# Side-chain swaps in a minibinder for a pyridoxamine 5'-phosphate oxidase domain protein

The target, a pyridoxamine 5'-phosphate oxidase N-terminal domain-containing protein, is represented by this sequence: MSPGPMGDTGTNWSAFEAADPGLAAVVRERFGTYVHHALATLRADGSPRLSGIEADFRGGELWLGMMANSLKARDVRRDPRFSLLANPGEGTDMGGGDVRVSGRAVEIVDAEKVVWYVGESGAPVPLHLFRAELTEVVRTRVEGEEIVFQVWTPGHRTRVLRRGNDDSPPREDGVEGSADGS

The starting design is a minibinder of 63 residues: RPITFLSQFDFDDPDITIEDAEAQIEQLKQIMKDHGGEIDQDAYKALLKLGLKKLERLKEEEK

Computed backbone of the complex, before any changes:
């Protein structure tokens, strides 16, 4: 039996970008506005760790370069789950809201790939290099008097959820009533 | 603009060990040596001082 089609490559940055180019452009812009972002990883006991990190979009991937044997690198080697919050800046209109990306950090151990990455990015060495496989991208912003969430997950269209400034449940664009479904 | 990222160091993290701090201090020194013309040397020297103070505190706590 022939190997499966190219769709077996997982959900990397370029796959997300192809699925929702508009949201991807916003994510790039928010990560490009500041250099340092917040990375959440899991300690051995499951408690959260926050650390600073630079996110790098290069060659169709979202790269997470970590100092070799850093605590964040040890965390993701043990449990690859991460969440990454782009630096939100200041004020209520932070250039179109905030953005977070969640997924699994997949380590790149191929020495030639790491050398390529260091040469292209100038990242300091020694380096433990990871690429992101995405599980969720969320943009949160204020539009008028509503909070608007754009939520993307692999294999699904981006959902747009809106919450007013009262206690009413959020409503979803393109879905008539939350109890009604479709 | 230099891409070196100061927040990659764990000097303020409660989980850092003596071995980790020593390794990170050595990497910081190497960055300063290799990229001296590309980085803000005063900022990196200040970070190095903080790392060395953290290492000293960790060693004192082990007594």
């Amino acid at each position: 039996m022939s190997p499966g089609p190219m769709g077996d490559t997982g959900t990397n940055w370029s796959a997300f970008e192809a699925a929702d180019p508009g949201l991807a452009a916003v994510v790039r812009e928010r990560f490009g506005t500041y250099v340092h972002h917040a990375l959440a990883t899991l300690r051995a006991d499951g408690s959260p760790r926050l650390s600073g990190i630079e996110a790098d979009f290069r060659g169709g991937e979202l790269w997470l370069g970590m100092m070799a044997n850093s605590l964040k690198a040890r965390d993701v080697r043990r449990d690859p789950r991460f969440s990454l919050l782009a630096n939100p800046g200041e004020g209520t209109d932070m250039g179109g809201g905030d953005v977070r990306v969640s997924g699994r950090a997949v380590e790149i151990v191929d020495a030639e790939k790491v050398v390529w990455y260091v040469g292209e990015s100038g990242a300091p060495v020694p380096l433990h290099l990871f690429r992101a496989e995405l599980t969720e991208v969320v943009r949160t912003r204020v539009e008028g008097e509503e909070i608007v969430f754009q939520v993307w997950t692999p294999g699904h269209r981006t959902r747009v959820l809106r919450r007013g400034n009262d206690d009413s449940p959020p409503r979803e664009d393109g879905v008539e009533g939350s109890a009604d479904g479709s | 603009r230099p891409i070196t990222f100061l927040s990659q160091f764990d000097f303020d993290d409660p989980d850092i060990t003596i071995e980790d701090a020593e390794a990170q201090i050595e990497q910081l020194k190497q960055i300063m040596k290799d990229h001296g013309g590309e980085i803000d040397q005063d900022a990196y020297k200040a970070l190095l001082k903080l790392g060395l103070k953290k290492l000293e505190r960790l060693k004192e706590e082990e007594k």

The site on the target spans strands, loops and helices. The strands contribute Arg43, Arg49, Gly52 to Glu54, Gly65 and Met66. A loop from Met67 to Ser70 leads into a helix bearing Leu71, Lys72 and Arg74. Further along, helical Tyr117, Val118 and Ser121 precede a loop containing Gly122, Ala123, Pro124 and Pro126, while another loop supplies His36. All structures and binding outcomes described here come from computation, not measurement.

## Asp13 to Glu

Predicted engagement of the target by the Asp13 to Glu variant persists essentially unchanged. The swap lengthens an acidic side chain in the binder's N-terminal loop by one methylene group. Neither version can be placed reliably on the target, so there are no contacts to compare. The starting design stays.

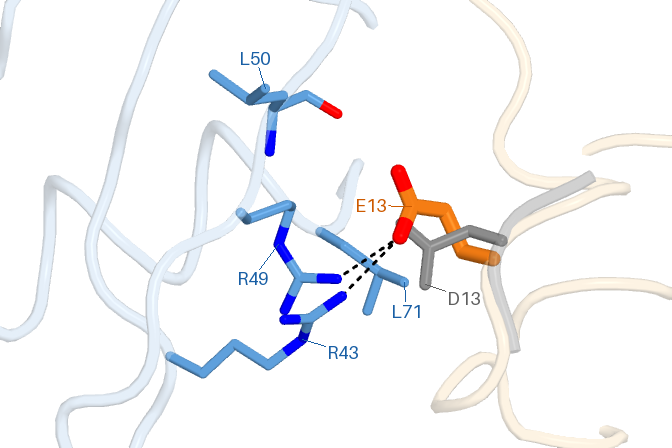
Asp13 to Glu near target Arg43, Arg49 and Leu71, with the old side chain in gray, the new one in orange and target residues in blue. In every panel, a dashed line is a polar contact in that particular model; only those that persist from model to model count as bonds in the text.

## Leu6 to Lys and Ile31 to Phe

Swapping Leu6 to Lys and Ile31 to Phe yields a binder that is predicted to grip the target more firmly than the starting design. A defined binding mode now emerges. Phe31, in the binder's first helix, rests against target Pro124, while Lys6, in the loop, has no consistent partner at this stage.

Aromatic rings stack well on proline, which makes Phe31 a plausible contributor, but the effects of the two swaps cannot be separated. Both are carried forward.

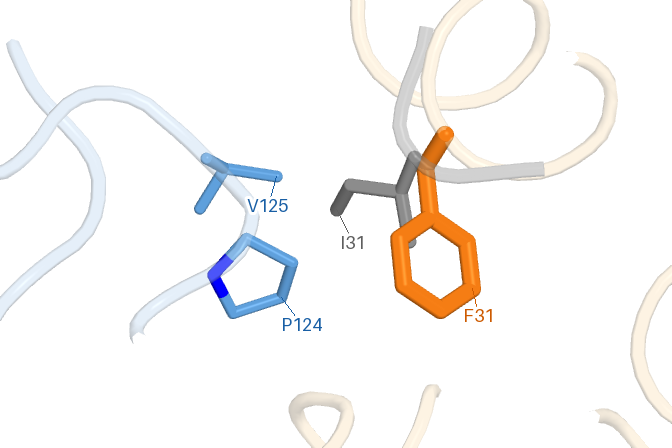
Ile31 to Phe, with target Pro124 and Val125.

## Ser7 to Pro

With the Ser7 to Pro swap in place, modelled binding is far weaker than for the best design so far. Ser7, in the binder's loop, lies against target Gly52 and hydrogen-bonds through its backbone to target Lys72. The proline variant has no dependable position on the target. Proline restricts backbone rotation and lacks an amide hydrogen, so it may deny the loop the shape these contacts require. Ser7 is retained.

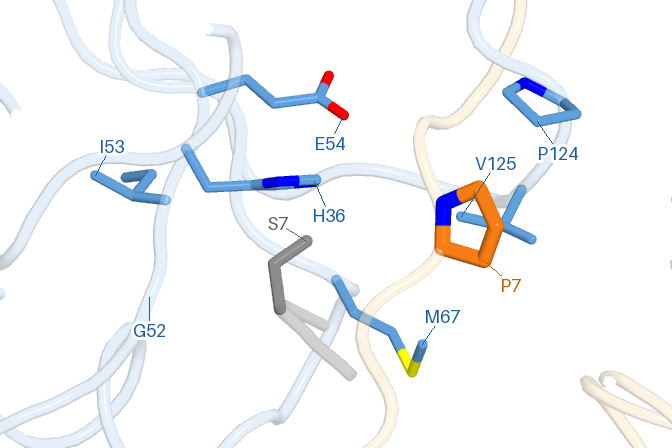
Ser7 to Pro, laid onto the earlier design's pose, among target residues including Gly52, Ile53, Glu54 and Met67.

## Asp15 to Glu and Asp20 to Asn

Introducing Asp15 to Glu and Asp20 to Asn into the binder sharply lowers its predicted affinity. Beforehand, Asp15 in the loop forms salt bridges with target Arg43 and Arg49, and Asp20 in the first helix pairs with target Arg74. Afterwards, the complex is poorly defined.

Glutamate keeps the charge but displaces it, whereas asparagine keeps the size but loses the charge. Either could spoil an ion pair, and neither is kept.

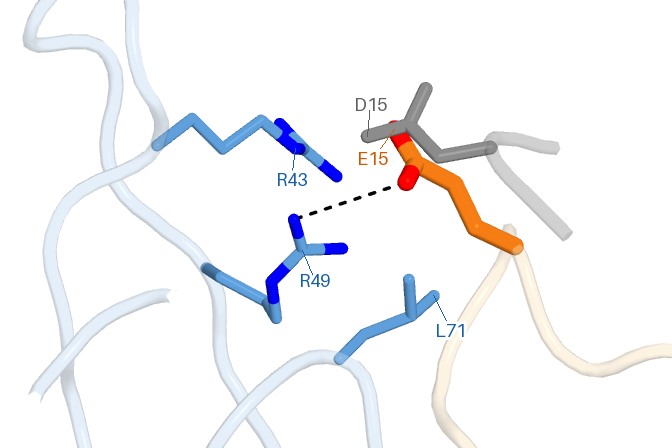
Asp15 to Glu, with target Arg43, Arg49 and Leu71.

## Asp13 to Gln

With Asp13 to Gln, the binder is expected to bind much less tightly. In the best design so far, Asp13 forms a salt bridge with target Arg49 and leans on target Leu71. With glutamine, no clear binding mode remains. A neutral amide can hydrogen-bond to arginine but cannot balance its charge, which suggests that the negative charge matters here. The swap is dropped.

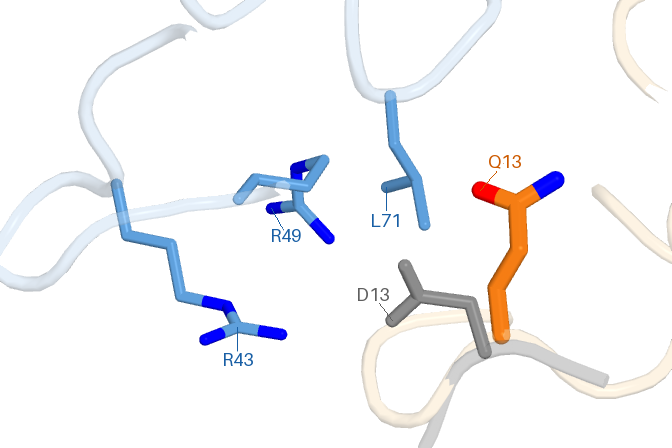
Asp13 to Gln, superimposed on the earlier design's pose, with target Arg43, Arg49 and Leu71.

## Gln8 to Lys and Phe9 to Tyr

Computed engagement of the target by the variant carrying Gln8 to Lys and Phe9 to Tyr wanes greatly. In the binder's loop, Gln8 hydrogen-bonds to the backbone of target Gly65 and Met67 and sits against Met66 and Met67. Binder Phe9 also contacts Met67. The double variant cannot be positioned with confidence.

Lysine lacks glutamine's hydrogen-bond acceptor and brings positive charge near target Lys72, while tyrosine adds a hydroxyl at a nonpolar contact. Either may be responsible, and both are discarded.

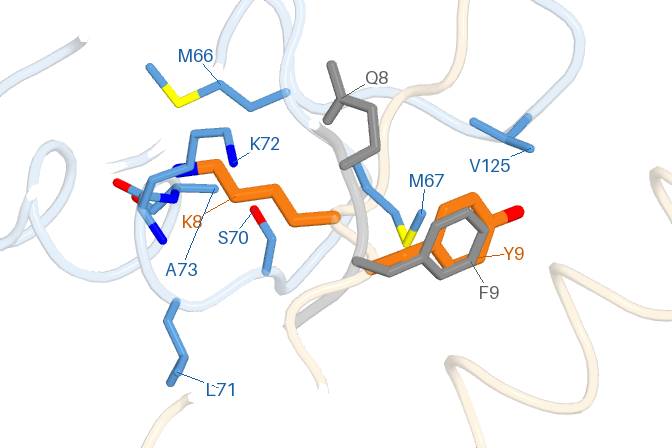
Gln8 to Lys and Phe9 to Tyr, laid onto the earlier design's pose, near target Met66, Met67, Leu71 and Lys72.

## Ile16 to Leu

Ile16 to Leu yields a binder that, compared to the best design so far, is predicted to grip the target about as firmly. Isoleucine at this loop position only grazes target Leu71, and leucine makes fuller contact. Elsewhere, binder Phe5 reaches target Val125, and binder Asp13 gains a salt bridge to target Arg43. The added contacts bring no evident benefit, for reasons the structure leaves unclear. Ile16 stays.

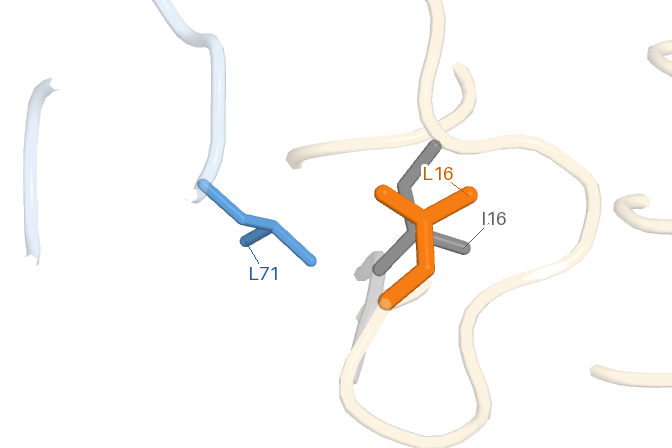
Ile16 to Leu beside target Leu71.

## Phe9 to Glu

With Phe9 to Glu in place, predicted binding is much weaker than for the best design so far. The phenyl ring lies against target Met67, whereas the glutamate variant finds no convincing arrangement on the target. A carboxylate is costly to strip of water, and a methionine side chain offers no charge in return, which probably explains the loss. The swap is not adopted.

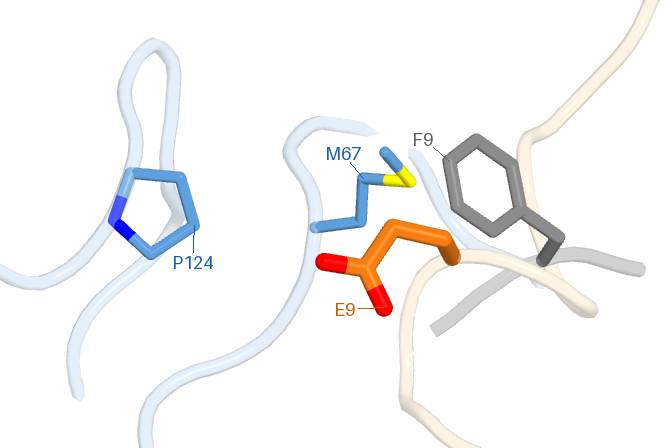
Phe9 to Glu, with target Met67 and Pro124.

## Gln8 to Leu

Introducing Gln8 to Leu into the binder lowers its computed affinity for the target. The binder's placement also becomes uncertain. Leucine might suit target Met66 and Met67, but its side chain cannot reproduce glutamine's hydrogen bonds to the target backbone. This position appears to favor a group that both donates and accepts such bonds, a reading consistent with the earlier lysine design. Gln8 remains.

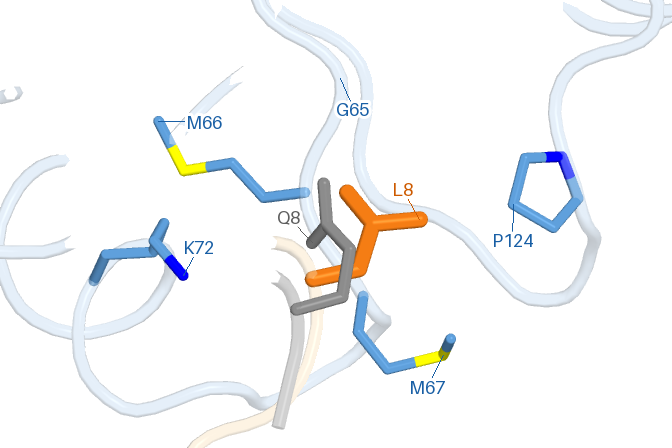
Gln8 to Leu, with target Gly65, Met66, Met67 and Lys72.

## Ala23 to Asp

Once Ala23 to Asp is in the sequence, predicted affinity is higher. Alanine at this position in the first helix makes no lasting contact, while aspartate just brushes target Ala68 and Asn69. Binder Asp13 also gains a salt bridge to target Arg43.

These contacts explain little, since the same bridge appears with Ile16 to Leu without benefit. Extra negative charge may simply complement this arginine-rich part of the target. Asp23 is carried forward.

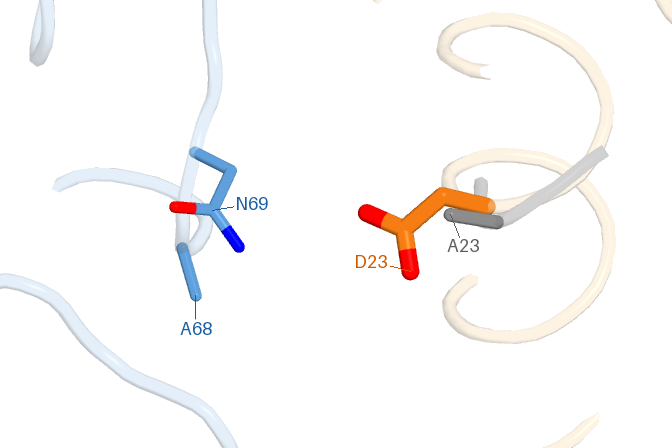
Ala23 to Asp beside target Ala68 and Asn69.

## Gln24 to Arg

With Gln24 to Arg, the binder is expected to bind far less tightly. Gln24 extends from the first helix to rest on target Met67, and with arginine there the design loses its defined position. The longer, positively charged side chain may crowd the interface or be repelled by nearby target Arg74. Gln24 is kept.

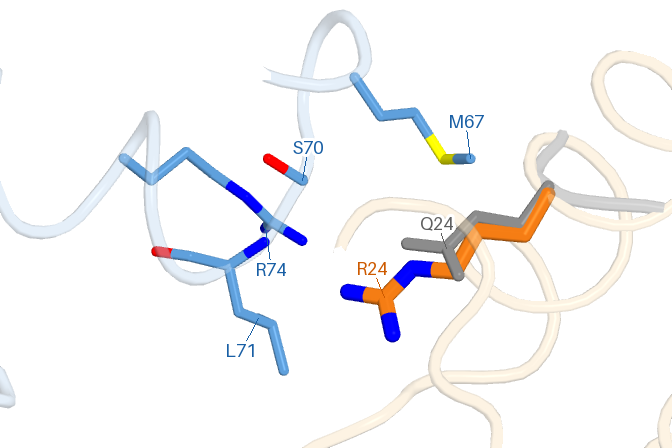
Gln24 to Arg, placed on the earlier design's pose, with target Met67, Ser70, Leu71 and Arg74.

## His35 to Arg

Modelled engagement of the target by the His35 to Arg variant intensifies. Histidine, further along the first helix, only skims target Gly122 and Pro124. Arginine forms a hydrogen bond to the backbone of Gly122, probably because its long side chain can bring a donor within reach of the carbonyl.

The contrast with position 24 suggests that the value of an arginine depends on what it faces. Arg35 joins the best design so far.

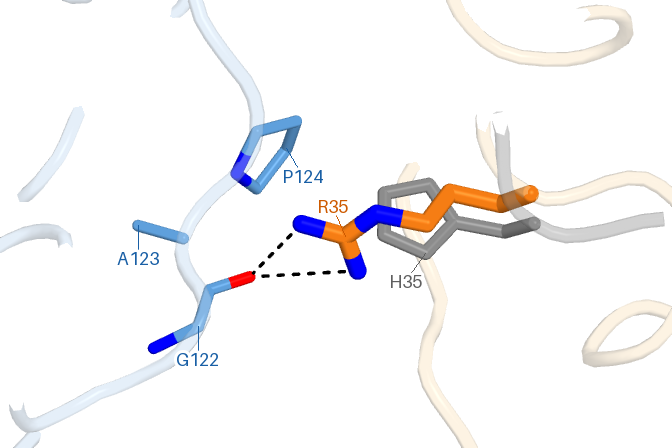
His35 to Arg, with target Gly122, Ala123 and Pro124.

## Asp15 to Glu and Asp20 to Asn, revisited

Repeating Asp15 to Glu and Asp20 to Asn, now alongside Asp23 and Arg35, yields a binder predicted to grip the target far less firmly than the best design so far. Before the swaps, Asp15 pairs with target Arg43 and Arg49 and touches Leu71, while Asp20 pairs with target Arg74. After them, the binding mode is again unresolved. The intervening gains apparently cannot compensate for disturbing these ion pairs, and both aspartates stay.

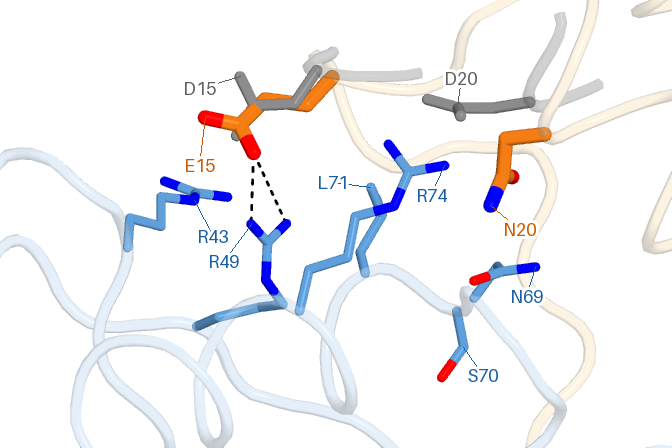
Asp15 to Glu and Asp20 to Asn, near target Arg43, Arg49, Leu71 and Arg74.

## Glu26 to Ala

With Glu26 to Ala in place, computed binding is about the same as for the best design so far. Neither side chain at this position in the first helix keeps contact with the target, which fits the indifference to size and charge. A hydrogen bond between binder Thr4 and target His36 disappears at no apparent cost. With nothing gained, Glu26 remains.

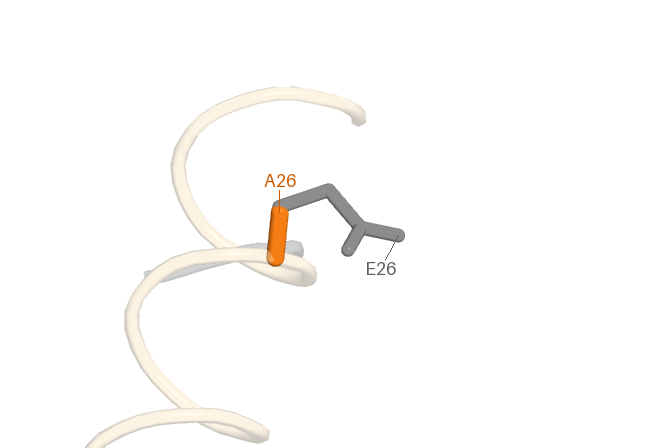
Glu26 to Ala, with no target residue close enough to be drawn.

## Ile16 to Leu, revisited

Introducing Ile16 to Leu into the current binder keeps its predicted affinity roughly where it is. This time both isomers make only glancing contact with target Leu71. Similar outcomes in two backgrounds suggest that the target scarcely distinguishes their branching. Ile16 is again retained.

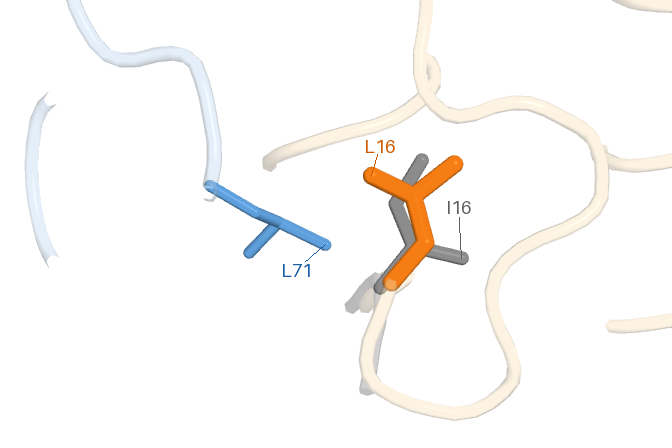
Ile16 to Leu, with target Leu71.

## Phe9 to Pro

Once Phe9 to Pro is in the sequence, predicted affinity is far higher. Proline preserves the contact with target Met67, while the preceding stretch of loop rearranges its interactions. Binder Ile3 settles against target Gly122, and binder Thr4 leaves target His36 to hydrogen-bond with Glu54. Binder Lys6 gains a backbone-to-backbone hydrogen bond with that same glutamate, and binder Ser7 loses its contact with target Gly52.

Unlike the glutamate tried here, proline offers Met67 a nonpolar surface. Unlike phenylalanine, it also constrains the backbone, and may hold the loop in a shape suited to pairing with the target strand. Pro9 is carried forward.

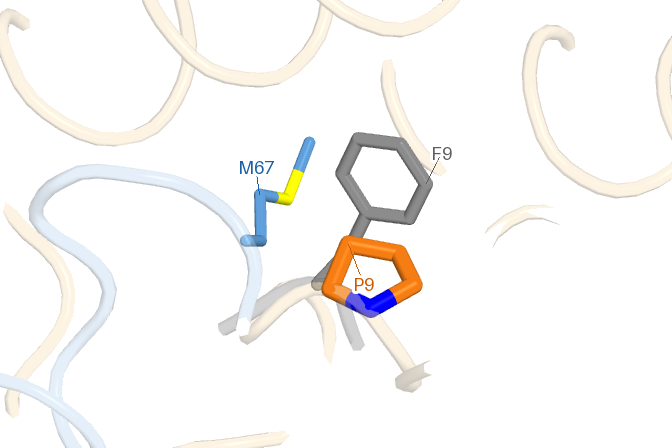
Phe9 to Pro beside target Met67.

## Ser7 to Trp

With Ser7 to Trp, the binder is expected to bind much less tightly. In the best design so far, Ser7 nestles against target Ile53 and Lys72 and hydrogen-bonds to the backbone of Met67. Tryptophan instead lies on target Met67 and Pro124. The disturbance spreads, as binder Thr4 loses its hold on target Glu54 and binder Phe5 parts from Met67.

The indole is probably too large for the space serine occupies. Together with the proline result, this points to a need for a small, polar, unconstrained residue. Ser7 stays.

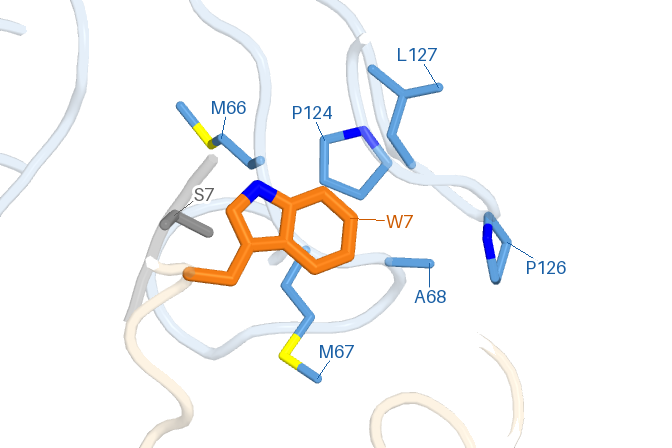
Ser7 to Trp, with the old binder laid onto the new pose, near target Met66, Met67, Pro124 and Pro126.

## Leu28 to Phe

Predicted engagement of the target by the Leu28 to Phe variant wanes sharply. Leucine, in the first helix, scarcely reaches target Met67, and phenylalanine makes fuller contact. However, binder Ser7 loses its hydrogen bond to the Met67 backbone and its contacts with target Ile53 and Lys72. The larger ring seems to gain its place by unseating the loop. Leu28 is retained.

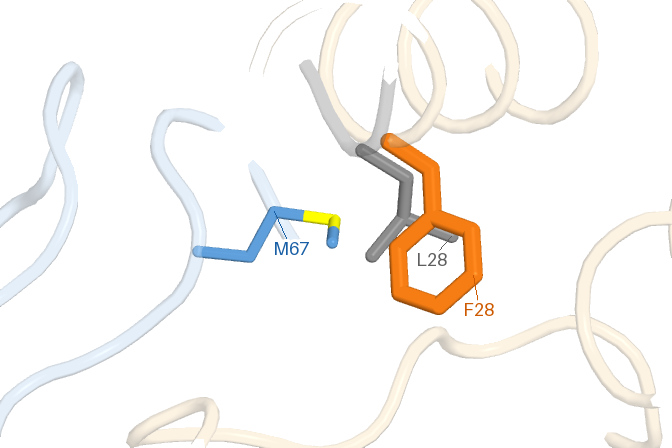
Leu28 to Phe beside target Met67.

## The final design

The best design overall combines Leu6 to Lys, Phe9 to Pro, Ala23 to Asp, Ile31 to Phe and His35 to Arg. Its interface is confidently modelled, and it is predicted to bind far better than the starting design.

Its sequence is: RPITFKSQPDFDDPDITIEDAEDQIEQLKQFMKDRGGEIDQDAYKALLKLGLKKLERLKEEEK

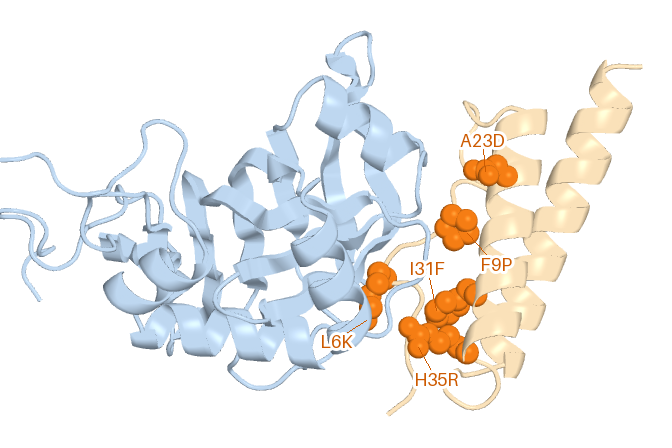
The whole final complex, with the target in pale blue, the binder in pale orange and side chains that differ from the start as orange spheres.

## What the target wants from a binder

The predictions favor a binder loop fitted closely to the target strand from Gly52 to Glu54. In the final model, Thr4 hydrogen-bonds to target Glu54, and Lys6 engages that residue through both its backbone and a salt bridge. Gln8 now bonds to target His36 and the Gly52 backbone. Among the residues tried, this loop does best with a small serine at position 7, an amide at 8 and a rigid, nonpolar proline at 9.

They also favor acidic side chains opposite the target's arginines, with Asp13 and Asp15 facing Arg43 and Arg49, Asp20 facing Arg74, and Asp23 at the margin. Target Met67 is covered by the binder's uncharged Phe5, Pro9, Gln24 and Gln27. Further along the binder's helix, an aromatic ring at 31 meets target Pro124, and a long hydrogen-bond donor at 35 reaches target Gly122.

The predictions disfavor neutralizing Asp13, altering Asp15 and Asp20 together, and placing glutamate at 9 or arginine at 24. They also disfavor proline at 7, leucine at 8 and aromatic bulk at 7 or 28. Extra packing against Met67 appears to be a poor trade when it costs the loop its hydrogen bonds.